# Fitting a helical minibinder to an ABC transporter ATP-binding protein

This site poses a problem of mixed chemistry. Exposed hydrophobic side chains lie among acids, bases and loops with open backbone groups, so a binder has to cover the greasy parts without stranding polar atoms away from water. The target is the ATP-binding protein of an ABC transporter from an unclassified Candidatus Arthromitus.

Target sequence: MMMSLKNITKFYKDGNLEYRALYNISFDIDYGEYVFIYGGSGSGKTTLLNILGCMDTFDYGKYTFCDMDIGNKKDIELSRLRNEKFGFISNSIKLIPELNLFENVGIPLLYSKFSKEEKRERILKYLSMFSIEKYKYLSIDSLCKKDKQMACIARALVGGAKIIIGDEPCKYLERSDCKEIFEILFSLNKQGITLIISGAELNPYLDVSKVINLRDGMM

Starting binder, 92 residues: KKERKKFAKAAIKYLKKEEKNGKLSDSIKRKLKEAIKAAKKVKKNGDEDSLIKLFAVLYDLLQQPDEKALKVVEKLAYELYKILKKADDDDD

This is the structural model for those sequences.
Amino acid sequence: MMMSLKNITKFYKDGNLEYRALYNISFDIDYGEYVFIYGGSGSGKTTLLNILGCMDTFDYGKYTFCDMDIGNKKDIELSRLRNEKFGFISNSIKLIPELNLFENVGIPLLYSKFSKEEKRERILKYLSMFSIEKYKYLSIDSLCKKDKQMACIARALVGGAKIIIGDEPCKYLERSDCKEIFEILFSLNKQGITLIISGAELNPYLDVSKVINLRDGMM
Amino acid sequence: KKERKKFAKAAIKYLKKEEKNGKLSDSIKRKLKEAIKAAKKVKKNGDEDSLIKLFAVLYDLLQQPDEKALKVVEKLAYELYKILKKADDDDD
């Protein structure tokens, strides 16, 4: 069992206001699964994904990741896990505009021990796989939204992460472009990458392992 | 090494200013505290490993949806990338 959540509960405070973002969330995710987290705006999807990816903490319950009790880990240990285990993509494309495509995809390799030559090879491999190698030295502003998201996927994988967490990765893409993105994600899943993808609409293009329905922070 | 520590001093100042923003979520504030801790290590040591750790924390912050924190963090991450790239080229 790669991930096990038991009664995960999360509260947020906004000034004097407190609200329950998640309540008693329990499920398991195994290696190589494709999990879709379904829910509308305010359902808790982003909060759940951030907890799964160790980007946020929780208030109650137990989260076990690869036999590690996440609730007992200090911030530095969680930072190492985030950098080594997870690749993140989202609906807002978070590329550094002053860097070209090649440089953006290579960001996680700054943390790696790969040789200079291997770093280059890994970047080019993923750019080629996603049909964007021809743009490798272009400014990010020259790319369409689909190719920018392909770059984000390449960046998520280039450092060796085996888990992709995607927060509505196609929300602002046209339907045909979204189909291309999910076809790449499905291909990666067939190669053994674990996918945890959220959305407000069920995606007919995907054969998911399980669907987790969220409403008002509950399953 | 002196350039790294000068950058770290400036980064701590900007990150602490952002941390005090009352409109940031607790998650973002916690990550800003991580970034400040990492920057203090760069200020103290100036070594490449501490710079890489600072960059990793700043980059994690860029993946968050809060645009207000992202602009300062984006600029710091870009400047730090240039410092790290220069150091990597010099090691050839």

Every structure and binding outcome here is a computational prediction, not a measurement. The binder meets the target mainly through its second, third and fourth helices. Each design makes one or two swaps in the template, meaning the best binder so far, and is judged against it. Swapped residues always belong to the binder.

## Glu34 to Gln and Ala56 to Thr

Glu34, on helix 2, lies against the target's like-charged Asp75, while Ala56, on helix 3, meets the target's Tyr111. Given these swaps, the model expects essentially unaltered binding. Gln34 only grazes Asp75, and Thr56 brushes the target's Ser79, Asn83 and Tyr111. Any relief from repulsion may be offset by looser packing.

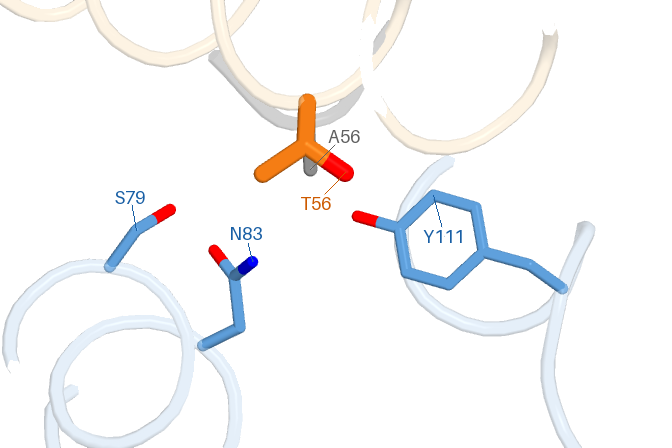
Ala56 to Thr near the target's Ser79, Asn83 and Tyr111, with the old side chain gray, the new one orange and target residues blue. Throughout, dashed lines are the polar contacts of just the one model drawn; the description keeps to bonds found in a majority of the models.

## Gln63 to Lys

Gln63, on helix 3, makes a backbone hydrogen bond with the target's Lys94. If it becomes Lys, the binder is predicted to bind about equally well. Lys63 instead lays its long chain against the target's Phe88, apparently an even trade.

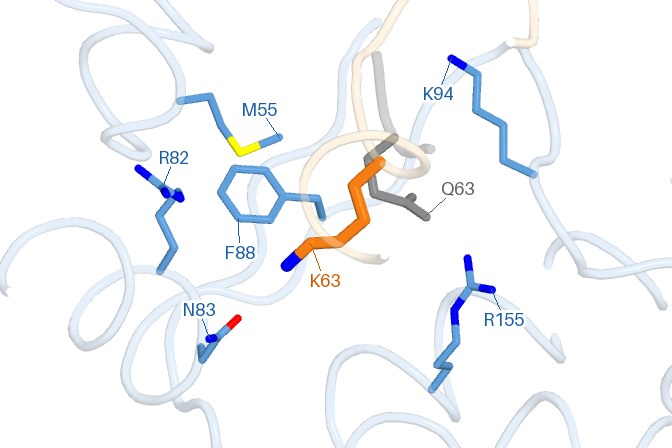
Gln63 to Lys, with the target's Phe88, Lys94 and Arg155.

## Ser27 to Trp and Lys31 to Asn

On helix 2, Ser27 skims the target's Met55 and Asp56, while Lys31 rests on that methionine and hydrogen-bonds to its backbone. The pair is predicted to preserve the template's affinity. Trp27 leans on Asp56, but the shorter Asn31 hardly reaches Met55, so gain and loss may cancel.

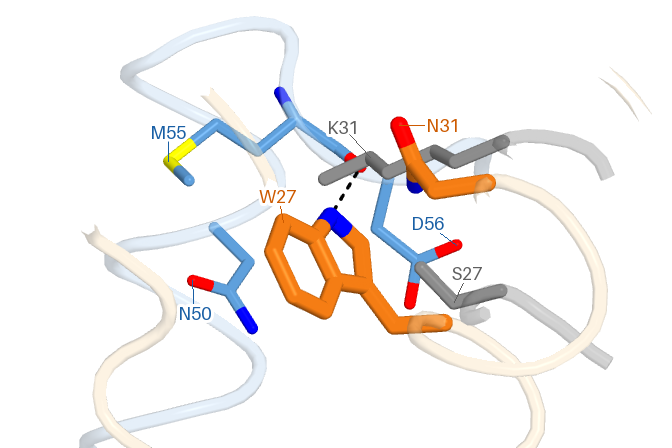
Ser27 to Trp and Lys31 to Asn beside the target's Asn50, Met55 and Asp56.

## Ala56 to Leu

Ala56 offers just a methyl group to the target's Tyr111. With Leu here, the model expects much the same binding. Leu56 keeps Tyr111 and adds the target's Asn83. There is evidently room, but a polar amide probably offers little reward for extra hydrocarbon.

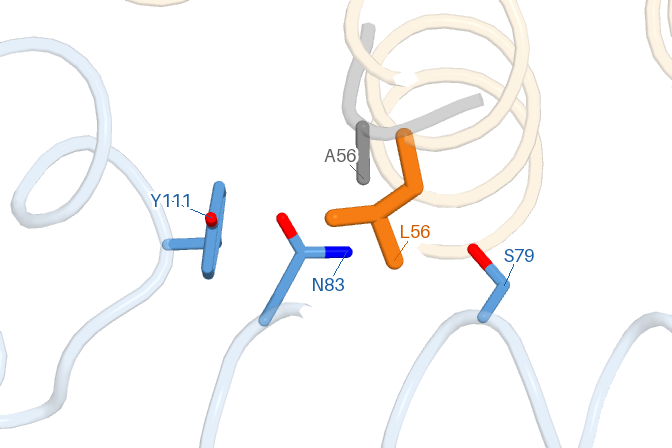
Ala56 to Leu among the target's Ser79, Asn83 and Tyr111.

## Phe55 to Tyr

Phe55, on helix 3, covers the target's Ile107, Leu110 and Tyr111. If it gains a hydroxyl, the binder should bind equally well, by the model's estimate. Tyr55 covers the same patch, and the binder's Tyr59 picks up the target's Pro108. The hydroxyl finds no hydrogen bond across the interface, which may explain the indifference.

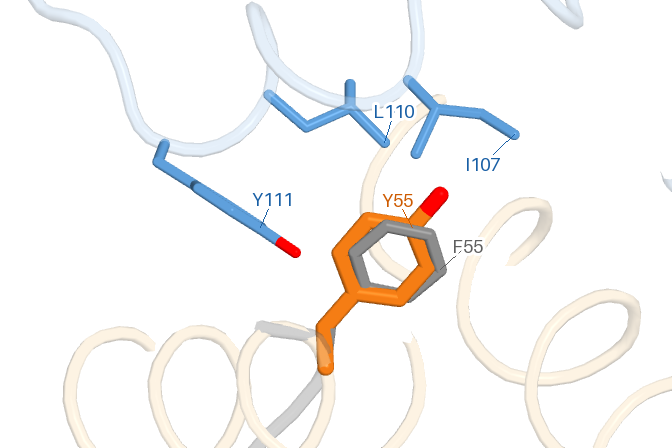
Phe55 to Tyr against the target's Ile107, Leu110 and Tyr111.

## Glu74 to Arg

Glu74, on helix 4, sits against the target's Pro97. Reversing its charge is predicted to leave affinity about where it is. Arg74 touches both Pro97 and the target's Ile96, suggesting that the aliphatic stem matters more here than the charged tip.

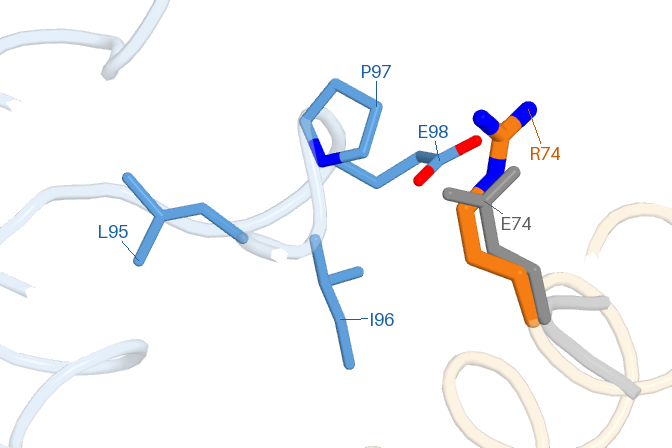
Glu74 to Arg beside the target's Ile96, Pro97 and Glu98.

## Lys31 to Leu and Tyr81 to Gly

Lys31 holds the target's Met55, and Tyr81, on helix 4, lies across the target's Leu99 and Leu110. Given both swaps, the model expects diminished binding. Leu31 merely brushes the target's Arg82, Gly81 makes no lasting contact, and the binder's Arg30 loses its salt bridge to the target's Asp56. I suspect the glycine, which uncovers the leucines and favors helices poorly, but neither swap is isolated.

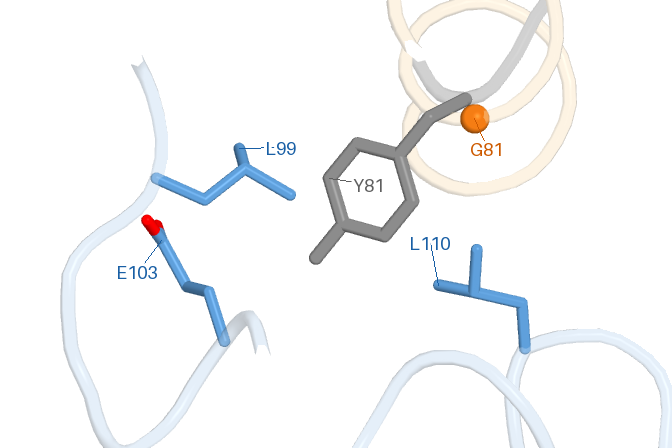
Tyr81 to Gly, with the target's Leu99, Glu103 and Leu110.

## Ser27 to Val

Ser27 makes only glancing contact with the target's Met55 and Asp56. If it becomes Val, the binder is predicted to bind better. Val27 and its neighbor Asp26 both settle against the target's Tyr12, and the binder's Gln64 trades its hydrogen bond with the target's Lys94 for one with Asn50. A compact nonpolar group probably helps seat this part of helix 2. This design becomes the template.

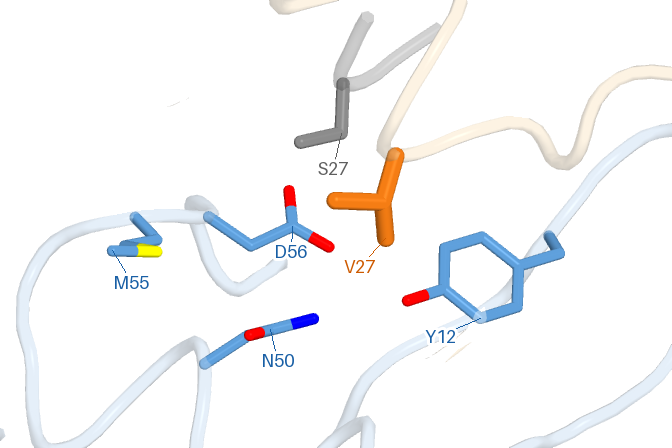
Ser27 to Val near the target's Tyr12, Asn50, Met55 and Asp56.

## Leu84 to Tyr and Asp89 to Trp

In this template, Leu84 and Asp89 of helix 4 only graze the target's Leu110 and Lys116, respectively. The two aromatics are predicted to reduce affinity. Tyr84 gains nothing and Trp89 meets the target's Lys119, while the whole binder moves, loosening Lys31 from the target's Met55 and Gln64 from its Asn50. Bulk at this end may disturb the fit at the other.

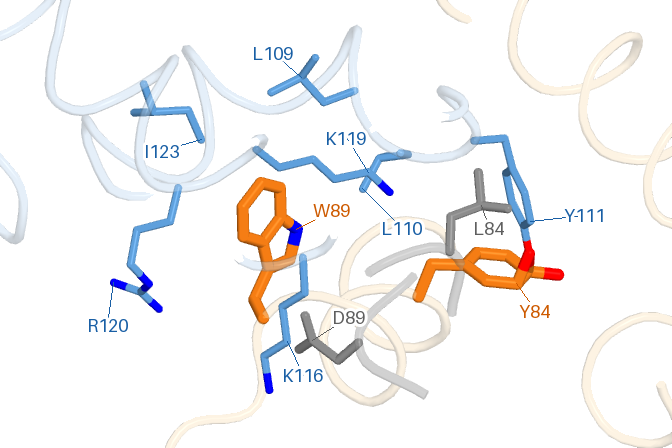
Leu84 to Tyr and Asp89 to Trp near the target's Leu110, Lys116 and Lys119, with the old binder superimposed on the new placement.

## Asp26 to Glu and Lys31 to Leu

Asp26 touches the target's Tyr12, while Lys31 holds the target's Met55 but sits near its positive Arg82. Given these swaps, the model expects improved binding. Glu26 keeps Tyr12 and hydrogen-bonds to the backbone of the target's Lys13. Leu31 makes little contact, and the binder's Arg30 takes over the bond to the Met55 backbone. Longer reach and reduced repulsion could both contribute, and both swaps enter the template.

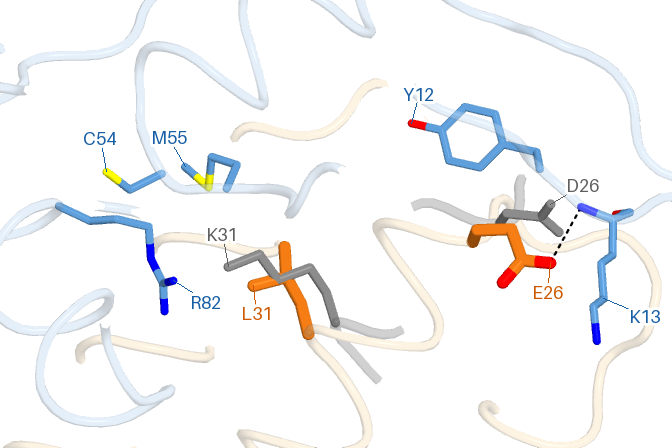
Asp26 to Glu and Lys31 to Leu, with the target's Tyr12, Lys13, Met55 and Arg82.

## Asp60 to Tyr and Lys85 to Met

Asp60, on helix 3, touches the target's Met55 and forms a salt bridge with its Arg82; Lys85, on helix 4, skims the target's Leu110. If both are swapped, the binder is predicted to bind worse. Tyr60 reaches the target's Phe88 and bonds to the Arg82 backbone, but the salt bridge disappears, as does the bond from Gln64 to the target's Asn50. Met85 remains peripheral. Extra surface probably cannot replace the charge pair.

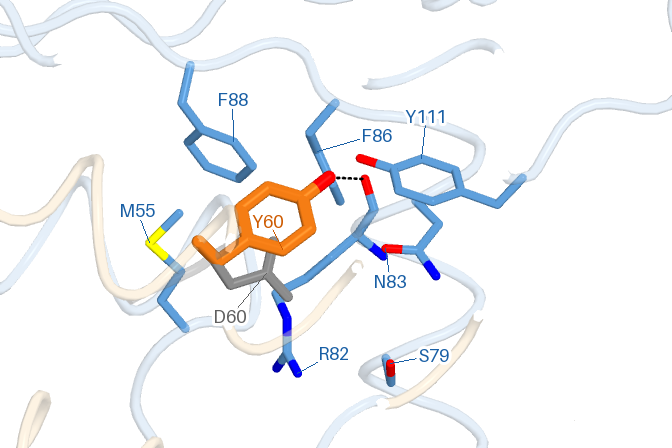
Asp60 to Tyr among the target's Met55, Arg82 and Phe88.

## Ala56 to His and Val57 to Pro

Ala56 now lightly touches the target's Asn83 and Tyr111, and Val57 its Ser79. These swaps are predicted to roughly preserve affinity. His56 hydrogen-bonds to Asn83, while Pro57 loses steady contact. The new bond might offset the usual cost of proline within a helix, though the contacts cannot settle that.

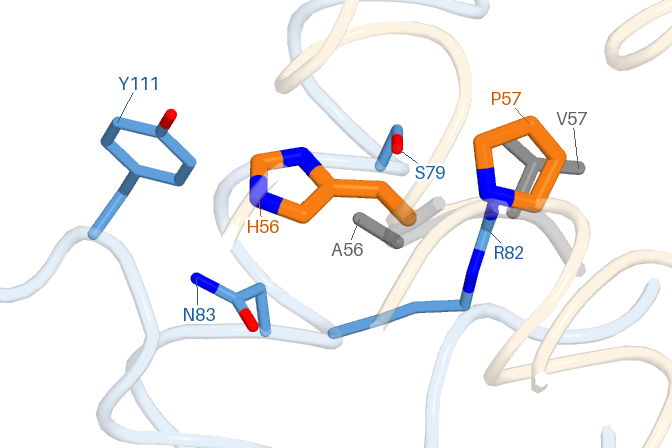
Ala56 to His and Val57 to Pro near the target's Ser79, Asn83 and Tyr111.

## Glu34 to Ile and Tyr59 to Trp

Glu34 still adjoins the target's Asp75 but now pairs with its Arg82. Tyr59, on helix 3, lies against the target's Ile107 and Arg155, hydrogen-bonding to the latter. With both swaps, the model expects weaker binding. Ile34 keeps only Asp75, and Trp59 adds the target's Ile96 but drops the hydrogen bond. Each arginine loses a polar partner, and either loss could be responsible.

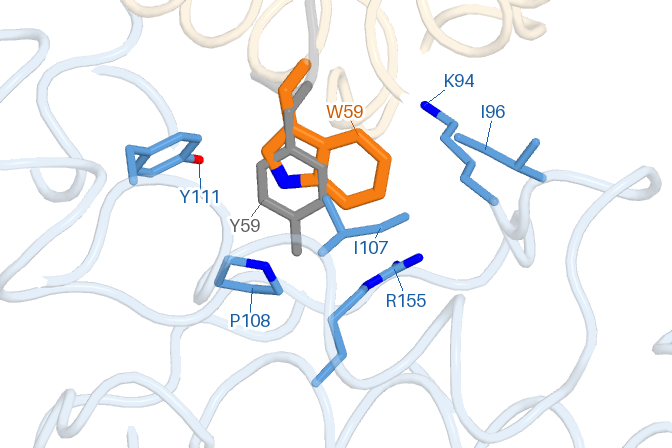
Tyr59 to Trp, with the target's Ile96, Ile107 and Arg155.

## Ala77 to Phe and Tyr81 to Met

On helix 4, Ala77 just reaches the target's Ile96, and Tyr81 covers its Leu99 and Leu110. If both change, the binder is expected to bind less well. Phe77 contacts Ile96, Met81 keeps the leucines, and both reach the target's Ile107. However, the binder's Glu74 leaves the target's Pro97, and Gln64 leaves its Asn50. Crowding or the missing tyrosine ring may be the cause.

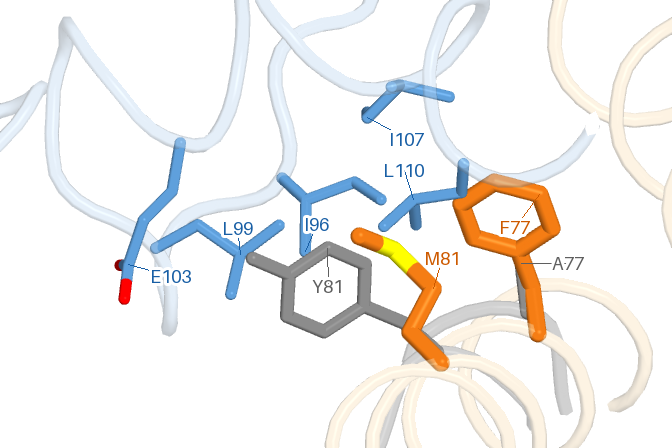
Ala77 to Phe and Tyr81 to Met against the target's Ile96, Leu99, Ile107 and Leu110.

## Tyr59 to Phe and Asp60 to Glu

Tyr59 hydrogen-bonds to the target's Arg155, and Asp60 pairs with its Arg82. These conservative swaps are predicted to lower affinity relative to the template. Phe59 adds the target's Pro108 but cannot make the hydrogen bond. Glu60 keeps the salt bridge yet leaves the target's Met55, and the binder's Glu26 loses its bond to the target's Lys13. As with Trp59, the missing hydroxyl is a suspect, though the longer acid may share the blame.

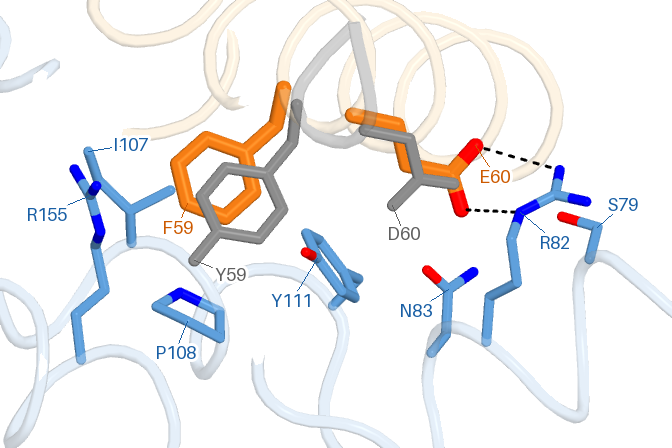
Tyr59 to Phe and Asp60 to Glu near the target's Arg82, Pro108 and Arg155.

## Val27 to Ile and Ile52 to Gln

Val27 now rests on the target's Asp56, and Ile52, on helix 3, on its Tyr111. Given this pair, the model expects little change in binding. Ile27 extends to the target's Asn50 and Met55, while Gln52 keeps Tyr111 and bonds to the backbone of the target's Leu110. Gln64 loses its bond to Asn50, perhaps cancelling these gains.

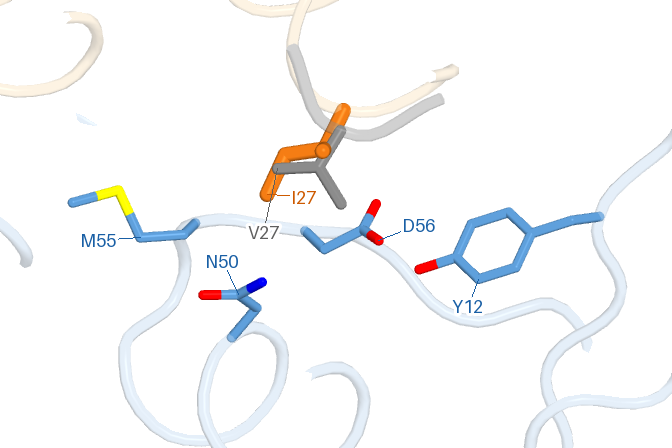
Val27 to Ile among the target's Tyr12, Asn50, Met55 and Asp56.

## Phe55 to Met and Leu84 to Ile

Phe55 covers the target's Ile107, Leu110 and Tyr111, while Leu84 has no steady contact. If both are swapped, the binder is predicted to bind better. The binder's new Met55 keeps Ile107 and Leu110 but gives up Tyr111, Ile84 reaches Leu110, and Tyr59 gains the target's Pro108. A flexible chain may let the helices nestle closer, though the credit cannot be divided. Both swaps join the template.

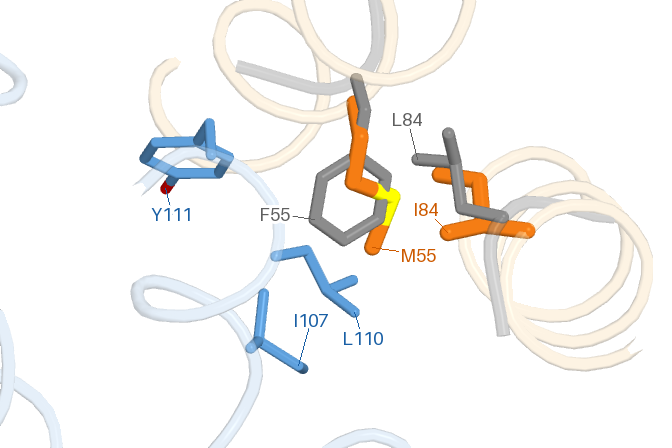
Phe55 to Met and Leu84 to Ile at the target's Ile107, Leu110 and Tyr111.

## Ile52 to Gln and Val57 to Arg

Ile52 rests on the target's Tyr111, and Val57 grazes its Ser79. Compared with the template, these swaps are predicted to leave affinity about level. Gln52 keeps Tyr111, which the binder's Met55 also reaches, but Ile84 slips off the target's Leu110. Arg57 contacts Ser79 while approaching the target's like-charged Arg82, so the effects probably balance.

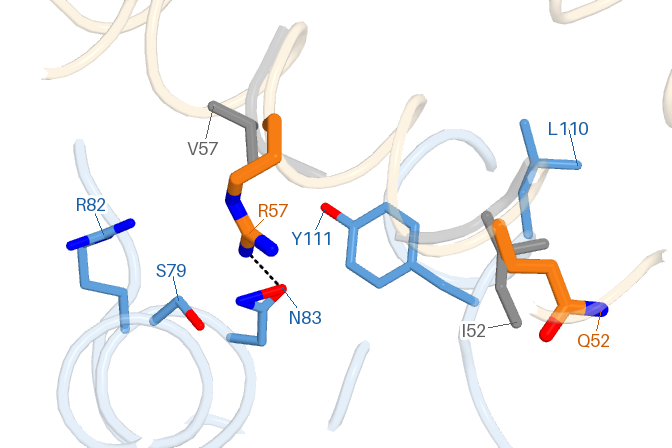
Ile52 to Gln and Val57 to Arg, with the target's Ser79, Arg82 and Tyr111.

## What the target wants from a binder

The best design carries Asp26 to Glu, Ser27 to Val, Lys31 to Leu, Phe55 to Met and Leu84 to Ile. It is predicted to bind far better than the starting binder, with a confidently modelled interface.

Final binder: KKERKKFAKAAIKYLKKEEKNGKLSEVIKRLLKEAIKAAKKVKKNGDEDSLIKLMAVLYDLLQQPDEKALKVVEKLAYELYKIIKKADDDDD

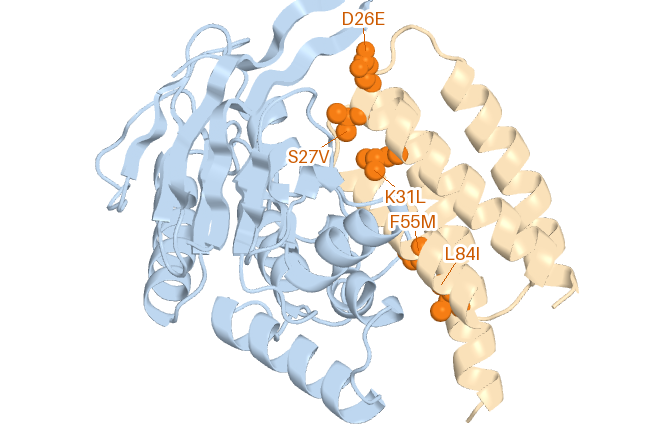
The final complex, with the target pale blue, the binder pale orange and side chains that differ from the start as orange spheres.

The predictions favor fitted hydrophobic cover over the target's Ile96, Leu99, Ile107 and Leu110, supplied by the binder's Met55, Tyr59, Tyr81, Ile84 and the untested Tyr78. They also favor polar partners for the target's arginines: the hydroxyl of Tyr59 for Arg155, and the acids Asp60 and Glu34 for Arg82. On helix 2, they favor a compact nonpolar residue at 27, the only gain isolated by a single swap, and Glu26 paired with a neutral Leu31, while Arg30 holds the target's Asp56 and Met55 backbone.

Binder positions 52, 56, 57, 63 and 74 look tolerant, with no predicted gain from the swaps tried. What the predictions disfavor, always on the evidence of paired swaps, is replacing Tyr59, Asp60 or Tyr81, or adding aromatic bulk at 77, 84 or 89. Extra contact seems a poor bargain here when it costs the arginines their partners or unsettles the helices.